Reshaping an antibody's contacts with a PEGA domain-containing protein

The target is a bacterial PEGA domain-containing protein: MEFFTVSCLRRGRVSVDGLYQGENKTGGTLKVFQCRAGLHDVSLECKIGQKCREMTQRVLISGTNAIVPLVIGFVCEVQDGSDLERH

The starting binder is an antibody Fv: VH: QVQLVQSGAEVKKPGASVKVSCKASGYTFTDASINWVRQATGQGLEWMGGMQPSLGIAGYAQKFQGRVTMTTNTAISTAYMELSSLRSEDTAVYYCVRLTLKLEGGRLLLKFDPWGQGTLVTVSS VL: QSVLTQPPSASGTPGQRVTISCSGSSSIIGNNLVSWYQQLPGTAPKLLIYSNNIRASGVPDRFSGSKSGTSASLAIGGLQSEDEADYYCAAAVPGPHGGLVFGGGTRLTVL

A model of the two together, with the target as the first chain:
């Protein structure tokens, strides 16, 4: 089993290979997710007001540990001038 | 405030086992891992392993693999570390410590606080 | 033998600035977050610096952390007698055998 977190300025819904896993963070605290070793599509769907944006990275997830998990970073783009955790 | 309170000192004979408890308060227990670090008298700090309560999964330092078991009881926000086949060199103060992964202002924060008060385990024949 | 190397001792006089080094490899320090702990005699370690250079709550701003290449440093400015303690660096290391790695510690004496 492999372990990872999803880092982004925005809070959002995490999916692995199209299957919903939970939100990436709560109160700034990152959630630790599990998956099998291998190549995965990791998606983050950010929620801000009425706007949703999904981002996907194809990541080889292997050789991880449960205590210091892999960090998968997403660069959140501002959409339509809207701002999330924007100060 | 966030606190970790450990069980009292123990005296054990070689070959026995010891189980140290660590009761957490002041935060959501499943939001962070509890890690165990020991310190022999006059020596440095040595990480033994940690436990993610949200997953029910432990990760152990290679040196302790096969001798240590880390568990939790989430209903009472308590972590446990059990070390078996004790030897005299296992005489040490055993600490629990919380590890939190946070993201603030786009910056990844990895915090090791608070520490428990420590539990002295003495192994003597 | 710690994979994070600290000098075993350091010293200074009140008012001076003292630095304590923590050396490792790119896989231990360069790529990972470093933290620093103060341990007063007979007490549990206390977090001073986390994420390389962020002071923990309640830590005076005369304490600072930095990281460059494969080395991290703790600096203590305006040294005070109560700063006499043991200081440990630590790194959070990913990977199948990863976890927390501590330096061997530095005993700071205030002369």
């Amino acid at each position: 089993m492999e372990f990872f977190t999803v880092s982004c300025l925005r809070r959002g819904r995490v999916s692995v290979d199209g299957l919903y896993q939970g939100e990436n963070k709560t109160g700034g605290t990152l959630k630790v997710f599990q998956c099998r070793a291998g190549l995965h599509d990791v998606s983050l769907e950010c929620k801000i007001g009425q706007k949703c944006r999904e981002m996907t990275q194809r990541v080889l997830i292997s050789g991880t540990n449960a205590i210091v998990p892999l960090v998968i970073g997403f660069v959140c783009e501002v959409q339509d001038g809207s701002d999330l955790e924007r100060h | 405030q966030v606190q970790l309170v450990q069980s009292g000192a123990e005296v054990k004979k070689p070959g026995a086992s010891v189980k140290v408890s660590c009761k957490a308060s002041g935060y959501t227990f499943t939001d962070a891992s509890i890690n165990w670090v020991r310190q022999a008298t006059g020596q440095g700090l040595e990480w033994m392993g940690g436990m993610q309560p949200s997953l029910g999964i432990a990760g152990y330092a290679q040196k302790f693999q096969g001798r240590v078991t880390m568990t939790t009881n989430t209903a009472i926000s308590t972590a446990y570390m059990e070390l078996s086949s004790l030897r005299s060199e296992d005489t040490a103060v055993y600490y629990c410590v919380r590890l939190t992964l946070k993201l603030e202002g786009g910056r990844l924060l990895l915090k090791f606080d608070p520490w428990g008060q420590g539990t002295l385990v003495t192994v003597s024949s | 033998q710690s994979v994070l190397t600290q000098p075993p001792s350091a010293s200074g006089t009140p008012g001076q600035r003292v630095t304590i080094s923590c050396s490792g490899s790119s896989s231990i320090i360069g790529n990972n977050l470093v933290s620093w702990y103060q341990q007063l005699p007979g007490t549990a370690p206390k977090l001073l610096i986390y994420s390389n250079n962020i002071r923990a709550s309640g830590v005076p701003d005369r304490f600072s952390g930095s990281k460059s290449g494969t080395s991290a440093s703790l600096a203590i400015g305006g040294l005070q007698s109560e700063d006499e303690a043991d200081y440990y660096c630590a790194a959070a290391v990913p990977g199948p055998h990863g976890g927390l790695v501590f330096g061997g510690g530095t005993r700071l004496t205030v002369l």

Each chain is numbered sequentially, and binder residues carry VH or VL, while unprefixed residues belong to the target. All structures and binding outcomes here are computed, and none were measured.

The Fv sits mostly on loops. CDR-H3 forms backbone hydrogen bonds with G28 and L30 and rests against S7, C8, I67 and P69. CDR-H2 covers F3, V32, Q34 and A66, while CDR-L3 meets G63, N65 and V68. Each variant makes one swap in the parent sequence, the best design so far.

1. VL G98, in CDR-L3, only grazes N65. Will VL G98N let the binder engage the target more strongly? No, less strongly, by prediction. The asparagine gains a hydrogen bond to N65 through its backbone, but VL V93 loses its own. The loop may depend on glycine's flexibility.

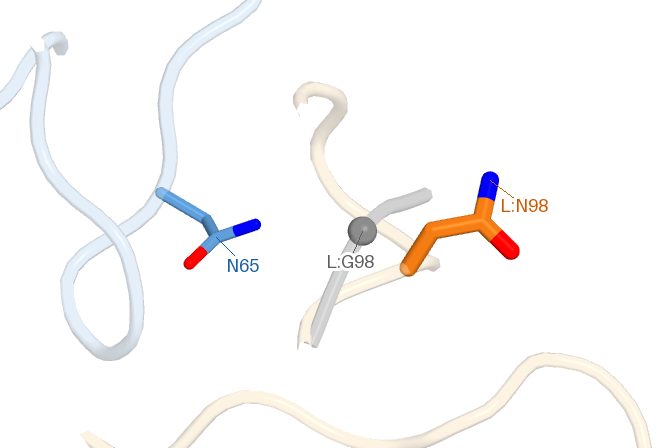
VL G98N beside N65, with the old side chain in gray, the new one in orange and target residues in blue. Throughout, dashed lines are the polar contacts of just the one model drawn; the text goes by what most predictions agree on, which may be fewer bonds.

2. VH L110, in CDR-H3, has no steady contact with the target. Does VH L110Y compromise binding? It doesn't; it strengthens predicted binding, and this variant becomes the parent sequence. The tyrosine lies against V68, although VH L55 lets go of Q34. The larger ring probably reaches hydrophobic surface that leucine cannot.

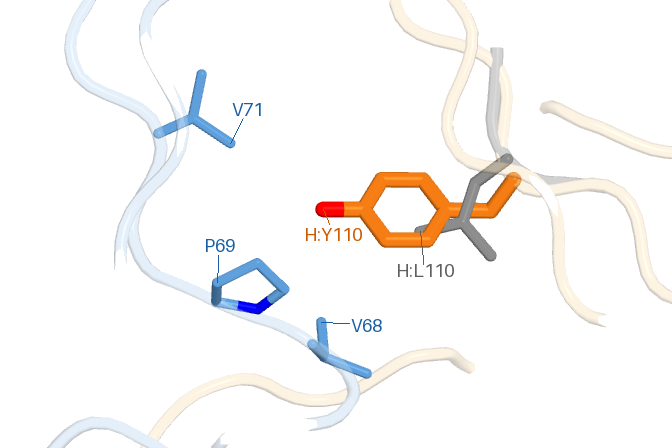
VH L110Y with V68, P69 and V71.

3. VH I57, in CDR-H2, leans on F3. Does VH I57L leave binding unchanged? No, predicted binding goes down. Leucine still meets F3, so the contacts offer no explanation, though isoleucine's branching close to the backbone may fit better.

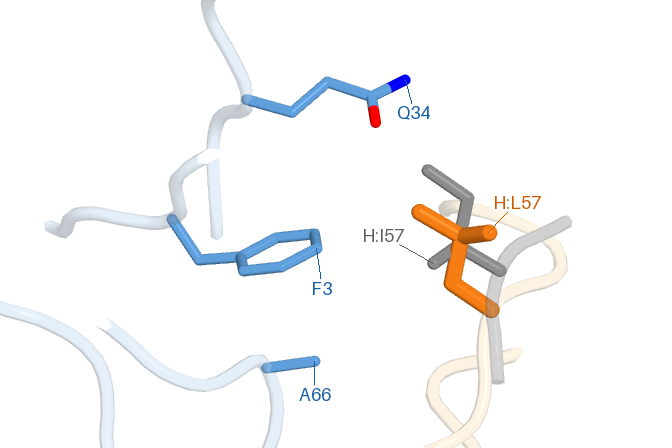
VH I57L with F3, Q34 and A66.

4. VH L99, at the base of CDR-H3, rests against I67. How does VH L99K compare with the parent sequence in affinity? It falls far short in the prediction. Lysine hydrogen-bonds to the I67 backbone but gives up the packing, and VH L101 trades side-chain contact with P69 for L30. One hydrogen bond is probably poor compensation for putting a charge in a greasy spot.

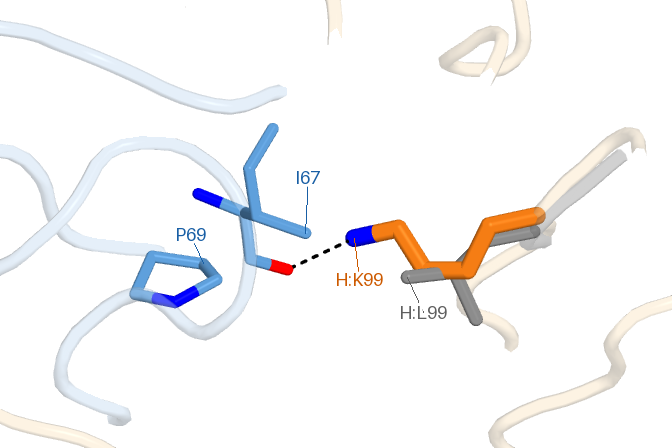
VH L99K with I67 and P69.

5. VH L99Q replaces that same leucine beside I67 with a neutral, polar residue. Will the binder engage more strongly? No, it is expected to engage less strongly. Glutamine merely brushes I67. Together with the lysine result, this suggests that the position needs hydrophobic packing, and that charge adds a further cost.

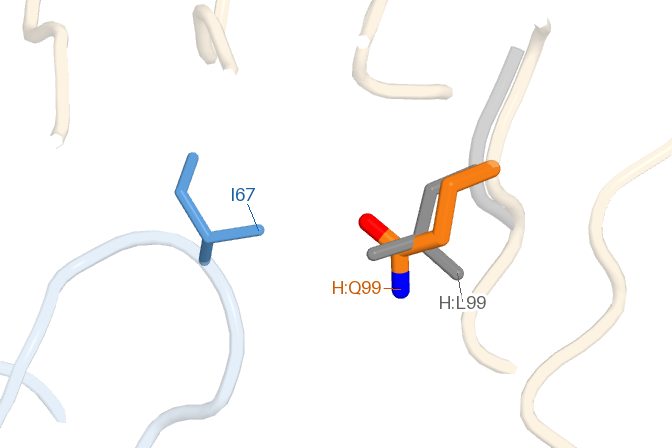
VH L99Q beside I67.

6. VL G98R puts a long, charged side chain on the glycine that skims N65. Does it compromise binding? Yes, modelled binding is badly compromised. The arginine's backbone bonds to N65 and a few other contacts appear, but VL A92 leaves V68 and VL P96 leaves G63. As with asparagine, replacing this glycine seems to disturb the rest of CDR-L3.

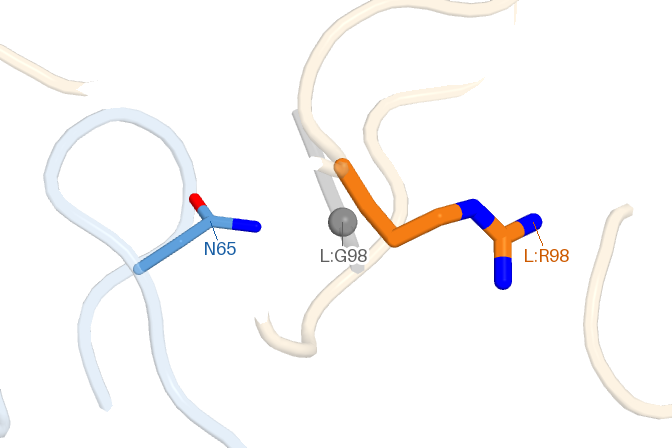
VL G98R beside N65, with the old binder laid onto the new pose.

7. VH L103, in CDR-H3, sits against S7, C8 and L30, and its backbone pairs with that of G28. Does VH L103I leave binding unchanged? Yes, essentially unchanged in the prediction, so leucine stays. Isoleucine exchanges C8 for K25 and keeps the other contacts, apparently an even trade.

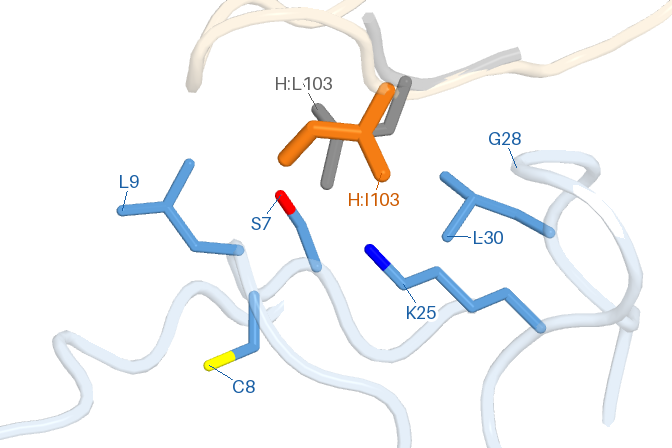
VH L103I among S7, C8, L9, K25, G28 and L30.

8. VH L103R brings a charge to that leucine's place against S7, C8 and L30. How does it compare with the parent sequence? Its computed affinity matches closely, and the swap is not kept. Arginine hydrogen-bonds to S7, touches C8 and preserves the G28 backbone bond. The new polar contact may offset the lost packing on L30.

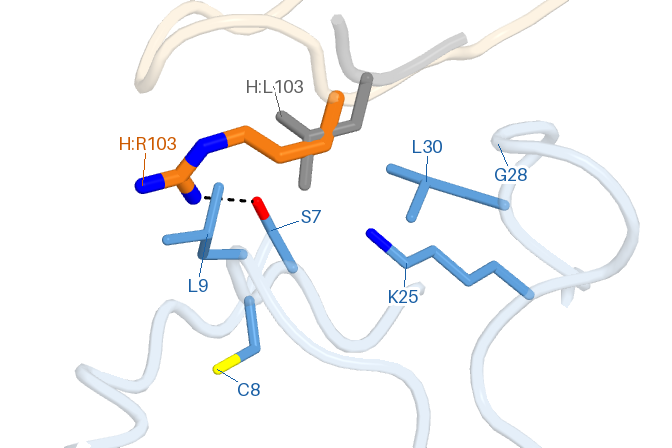
VH L103R among S7, C8, L9, K25, G28 and L30.

9. VL P96, in CDR-L3, lies against G63. Will VL P96E make the binder engage more strongly? No, about as strongly in the model, and proline remains. Glutamate keeps the contact and adds a backbone bond with G63. Proline's rigid ring seems dispensable, but the extra bond brings no evident gain.

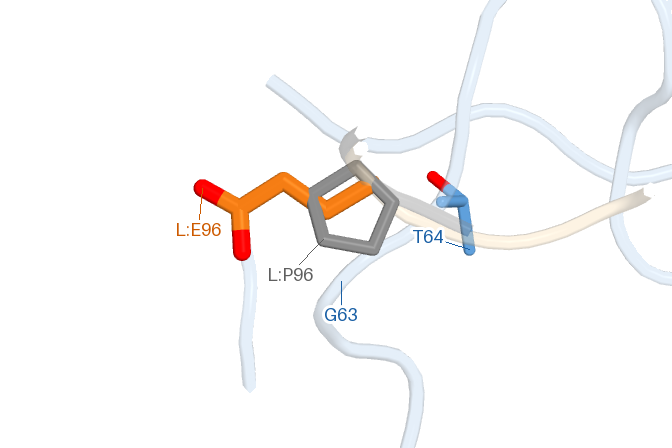
VL P96E with G63 and T64.

10. VH G50, in CDR-H2, makes only glancing contact with I67. Does VH G50L compromise binding? Yes, severely, according to the prediction. Leucine presses against A66 and I67, but VH Q52 loses its hydrogen bond to the A66 backbone, and VH L55 moves from F3 and V32 to F33. The added bulk probably pushes CDR-H2 out of place.

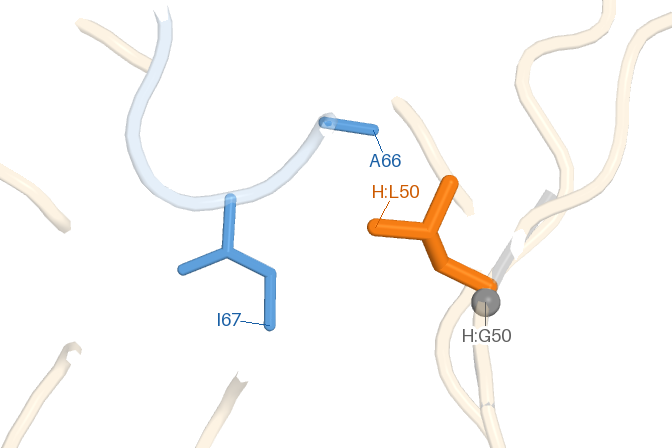
VH G50L with A66 and I67, the old binder laid onto the new pose.

11. VH G106, in CDR-H3, just brushes L9. Does VH G106A leave binding unchanged? Yes, predicted binding is about the same, and the parent sequence stands. Alanine's contact with L9 is equally faint, so a methyl group seems to fit without contributing much.

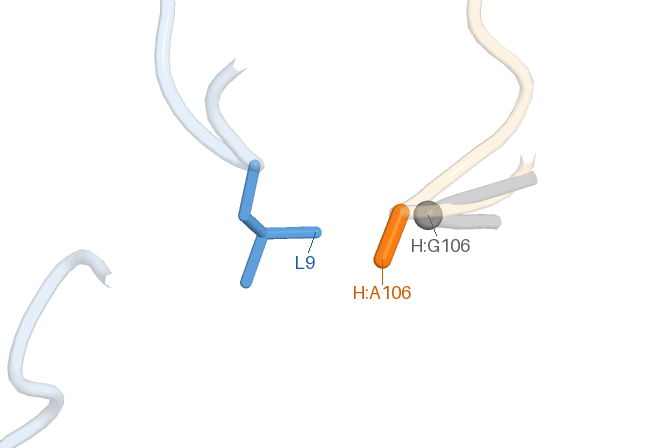
VH G106A beside L9.

12. VL G99, in CDR-L3, lightly touches N65 and V68. How does VL G99R compare with the parent sequence? Its predicted affinity falls far short. Arginine only skims V68, and the whole pose shifts. Despite new CDR-L3 contacts, the hydrogen bonds from VH Q52 to A66 and VH L101 to L30 disappear, as does VH L55's contact with F3. There is probably no room for this side chain in the original pose.

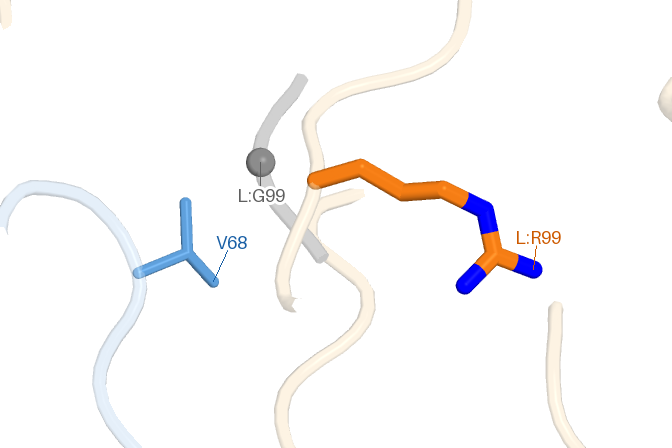
VL G99R beside V68, with the old binder laid onto the new pose.

13. VL G99F puts an aromatic ring on the same glycine near N65 and V68. Will the binder engage more strongly? No, far less strongly in the model. The ring hardly meets V68, VL L100 takes over from VL A92 there, and both VL V93 and VL G95 lose their bonds to N65. With charged and hydrophobic swaps both costly, size or lost backbone freedom is the likely problem.

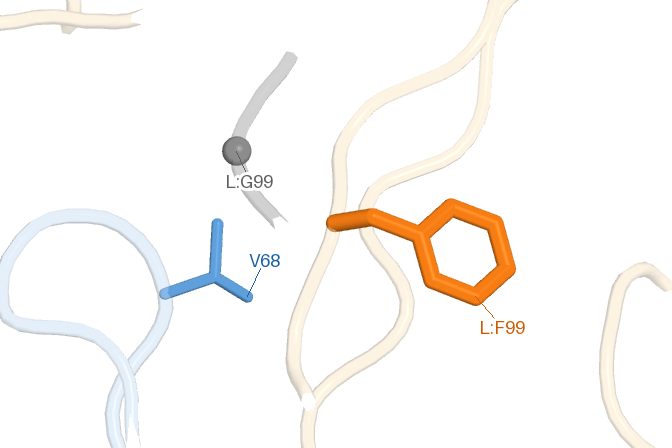
VL G99F beside V68.

14. VH K102, in CDR-H3, makes only light contact with G27, G28 and T29 in the parent sequence. Does VH K102I compromise binding? No, predicted binding is intact, though with no gain the lysine stays. Isoleucine just grazes G28 and T29, suggesting that this side chain does little at the interface.

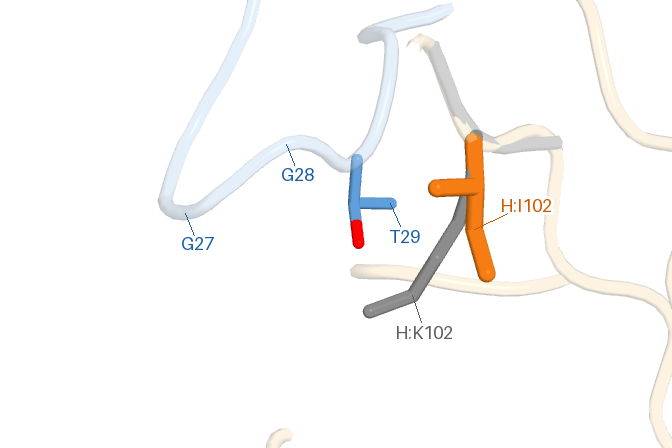
VH K102I with G27, G28 and T29.

15. VH L103F enlarges the leucine that rests on S7, C8 and L30. Does it leave binding unchanged? No, predicted binding goes up, and this variant becomes the parent sequence. Phenylalanine keeps those contacts and the G28 bond, reaches L9, and hydrogen-bonds to K25 through its backbone. VH E104 settles against G28 and VH L55 regains Q34, while VH Y110 loses V68. The broad ring probably covers this patch more fully than leucine, isoleucine or arginine.

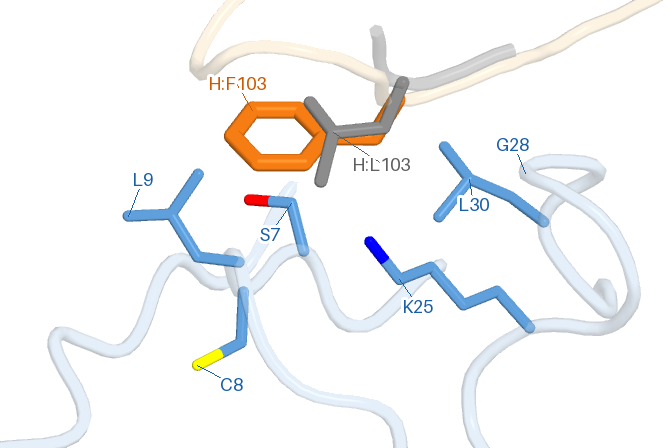
VH L103F among S7, C8, L9, K25, G28 and L30.

16. VL G95, in CDR-L3, hydrogen-bonds to N65 through its backbone. How does VL G95T compare with the parent sequence? It matches closely in expected affinity and is not carried forward. Threonine makes the same bond, so the side chain seems to matter little here.

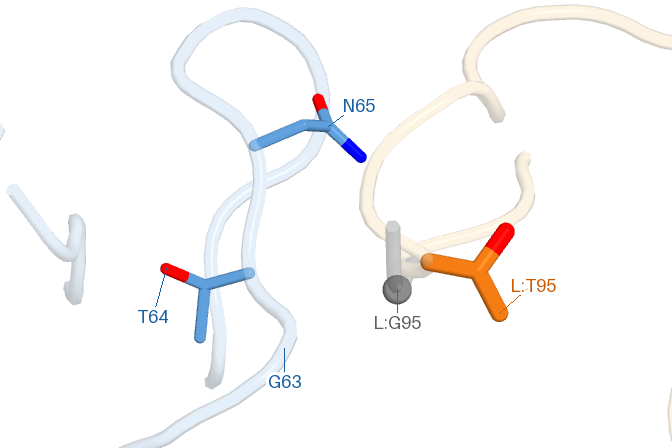
VL G95T with G63, T64 and N65.

17. VH G50F places a ring on the CDR-H2 glycine that skims I67. Will the binder engage more strongly? No, it is predicted to engage far less strongly. Phenylalanine takes up contact with F3 and A66, while VH I57 loses F3 and VH Q52 loses both its packing and its bond to A66. Like leucine, it appears to gain contacts by displacing its neighbors.

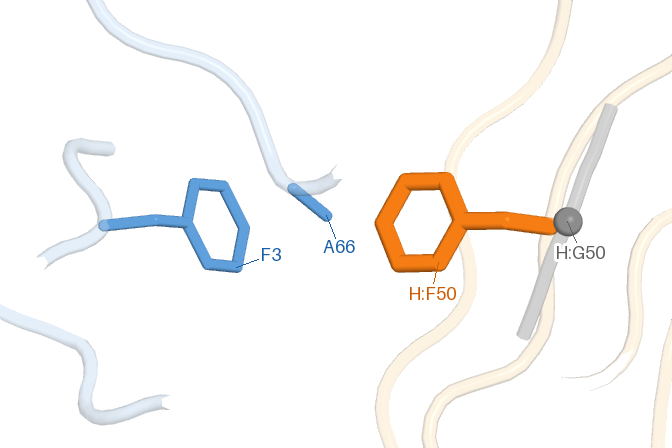
VH G50F with F3 and A66, the old binder laid onto the new pose.

The best design carries VH L103F + VH L110Y. It is predicted to bind far better than the starting Fv, and its interface is modelled with confidence.

Its sequence is: VH: QVQLVQSGAEVKKPGASVKVSCKASGYTFTDASINWVRQATGQGLEWMGGMQPSLGIAGYAQKFQGRVTMTTNTAISTAYMELSSLRSEDTAVYYCVRLTLKFEGGRLLYKFDPWGQGTLVTVSS VL: QSVLTQPPSASGTPGQRVTISCSGSSSIIGNNLVSWYQQLPGTAPKLLIYSNNIRASGVPDRFSGSKSGTSASLAIGGLQSEDEADYYCAAAVPGPHGGLVFGGGTRLTVL

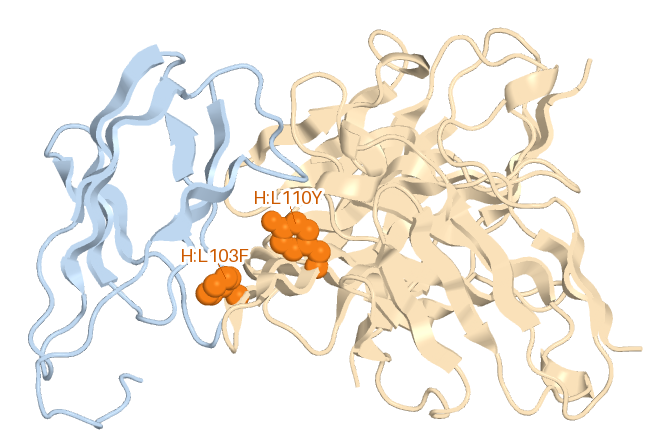
The final complex, with the target in pale blue, the binder in pale orange and the changed side chains as orange spheres.

So what does this target want? The predictions favor hydrophobic side chains on its exposed nonpolar residues: leucine at VH 99 for I67, isoleucine at VH 57 for F3, and phenylalanine at VH 103 across S7, C8, L9 and L30. Tyrosine is favored at VH 110, although its V68 contact does not persist in the final model. VH W47, VH L55, VH L108, VL A92 and VL P94 supply further packing, but their alternatives are untested.

Hydrogen bonds appear to hold these contacts in register: VH Q52 to A66, VH L101 to L30, VH F103 to G28 and K25, and VL V93 and VL G95 to N65. VH 102, VH 106, VL 95 and VL 96 each tolerate the one swap tried. The predictions argue against polar or charged residues at VH 99, and favor keeping glycine at VH 50, VL 98 and VL 99, where larger residues disrupt their neighbors' contacts.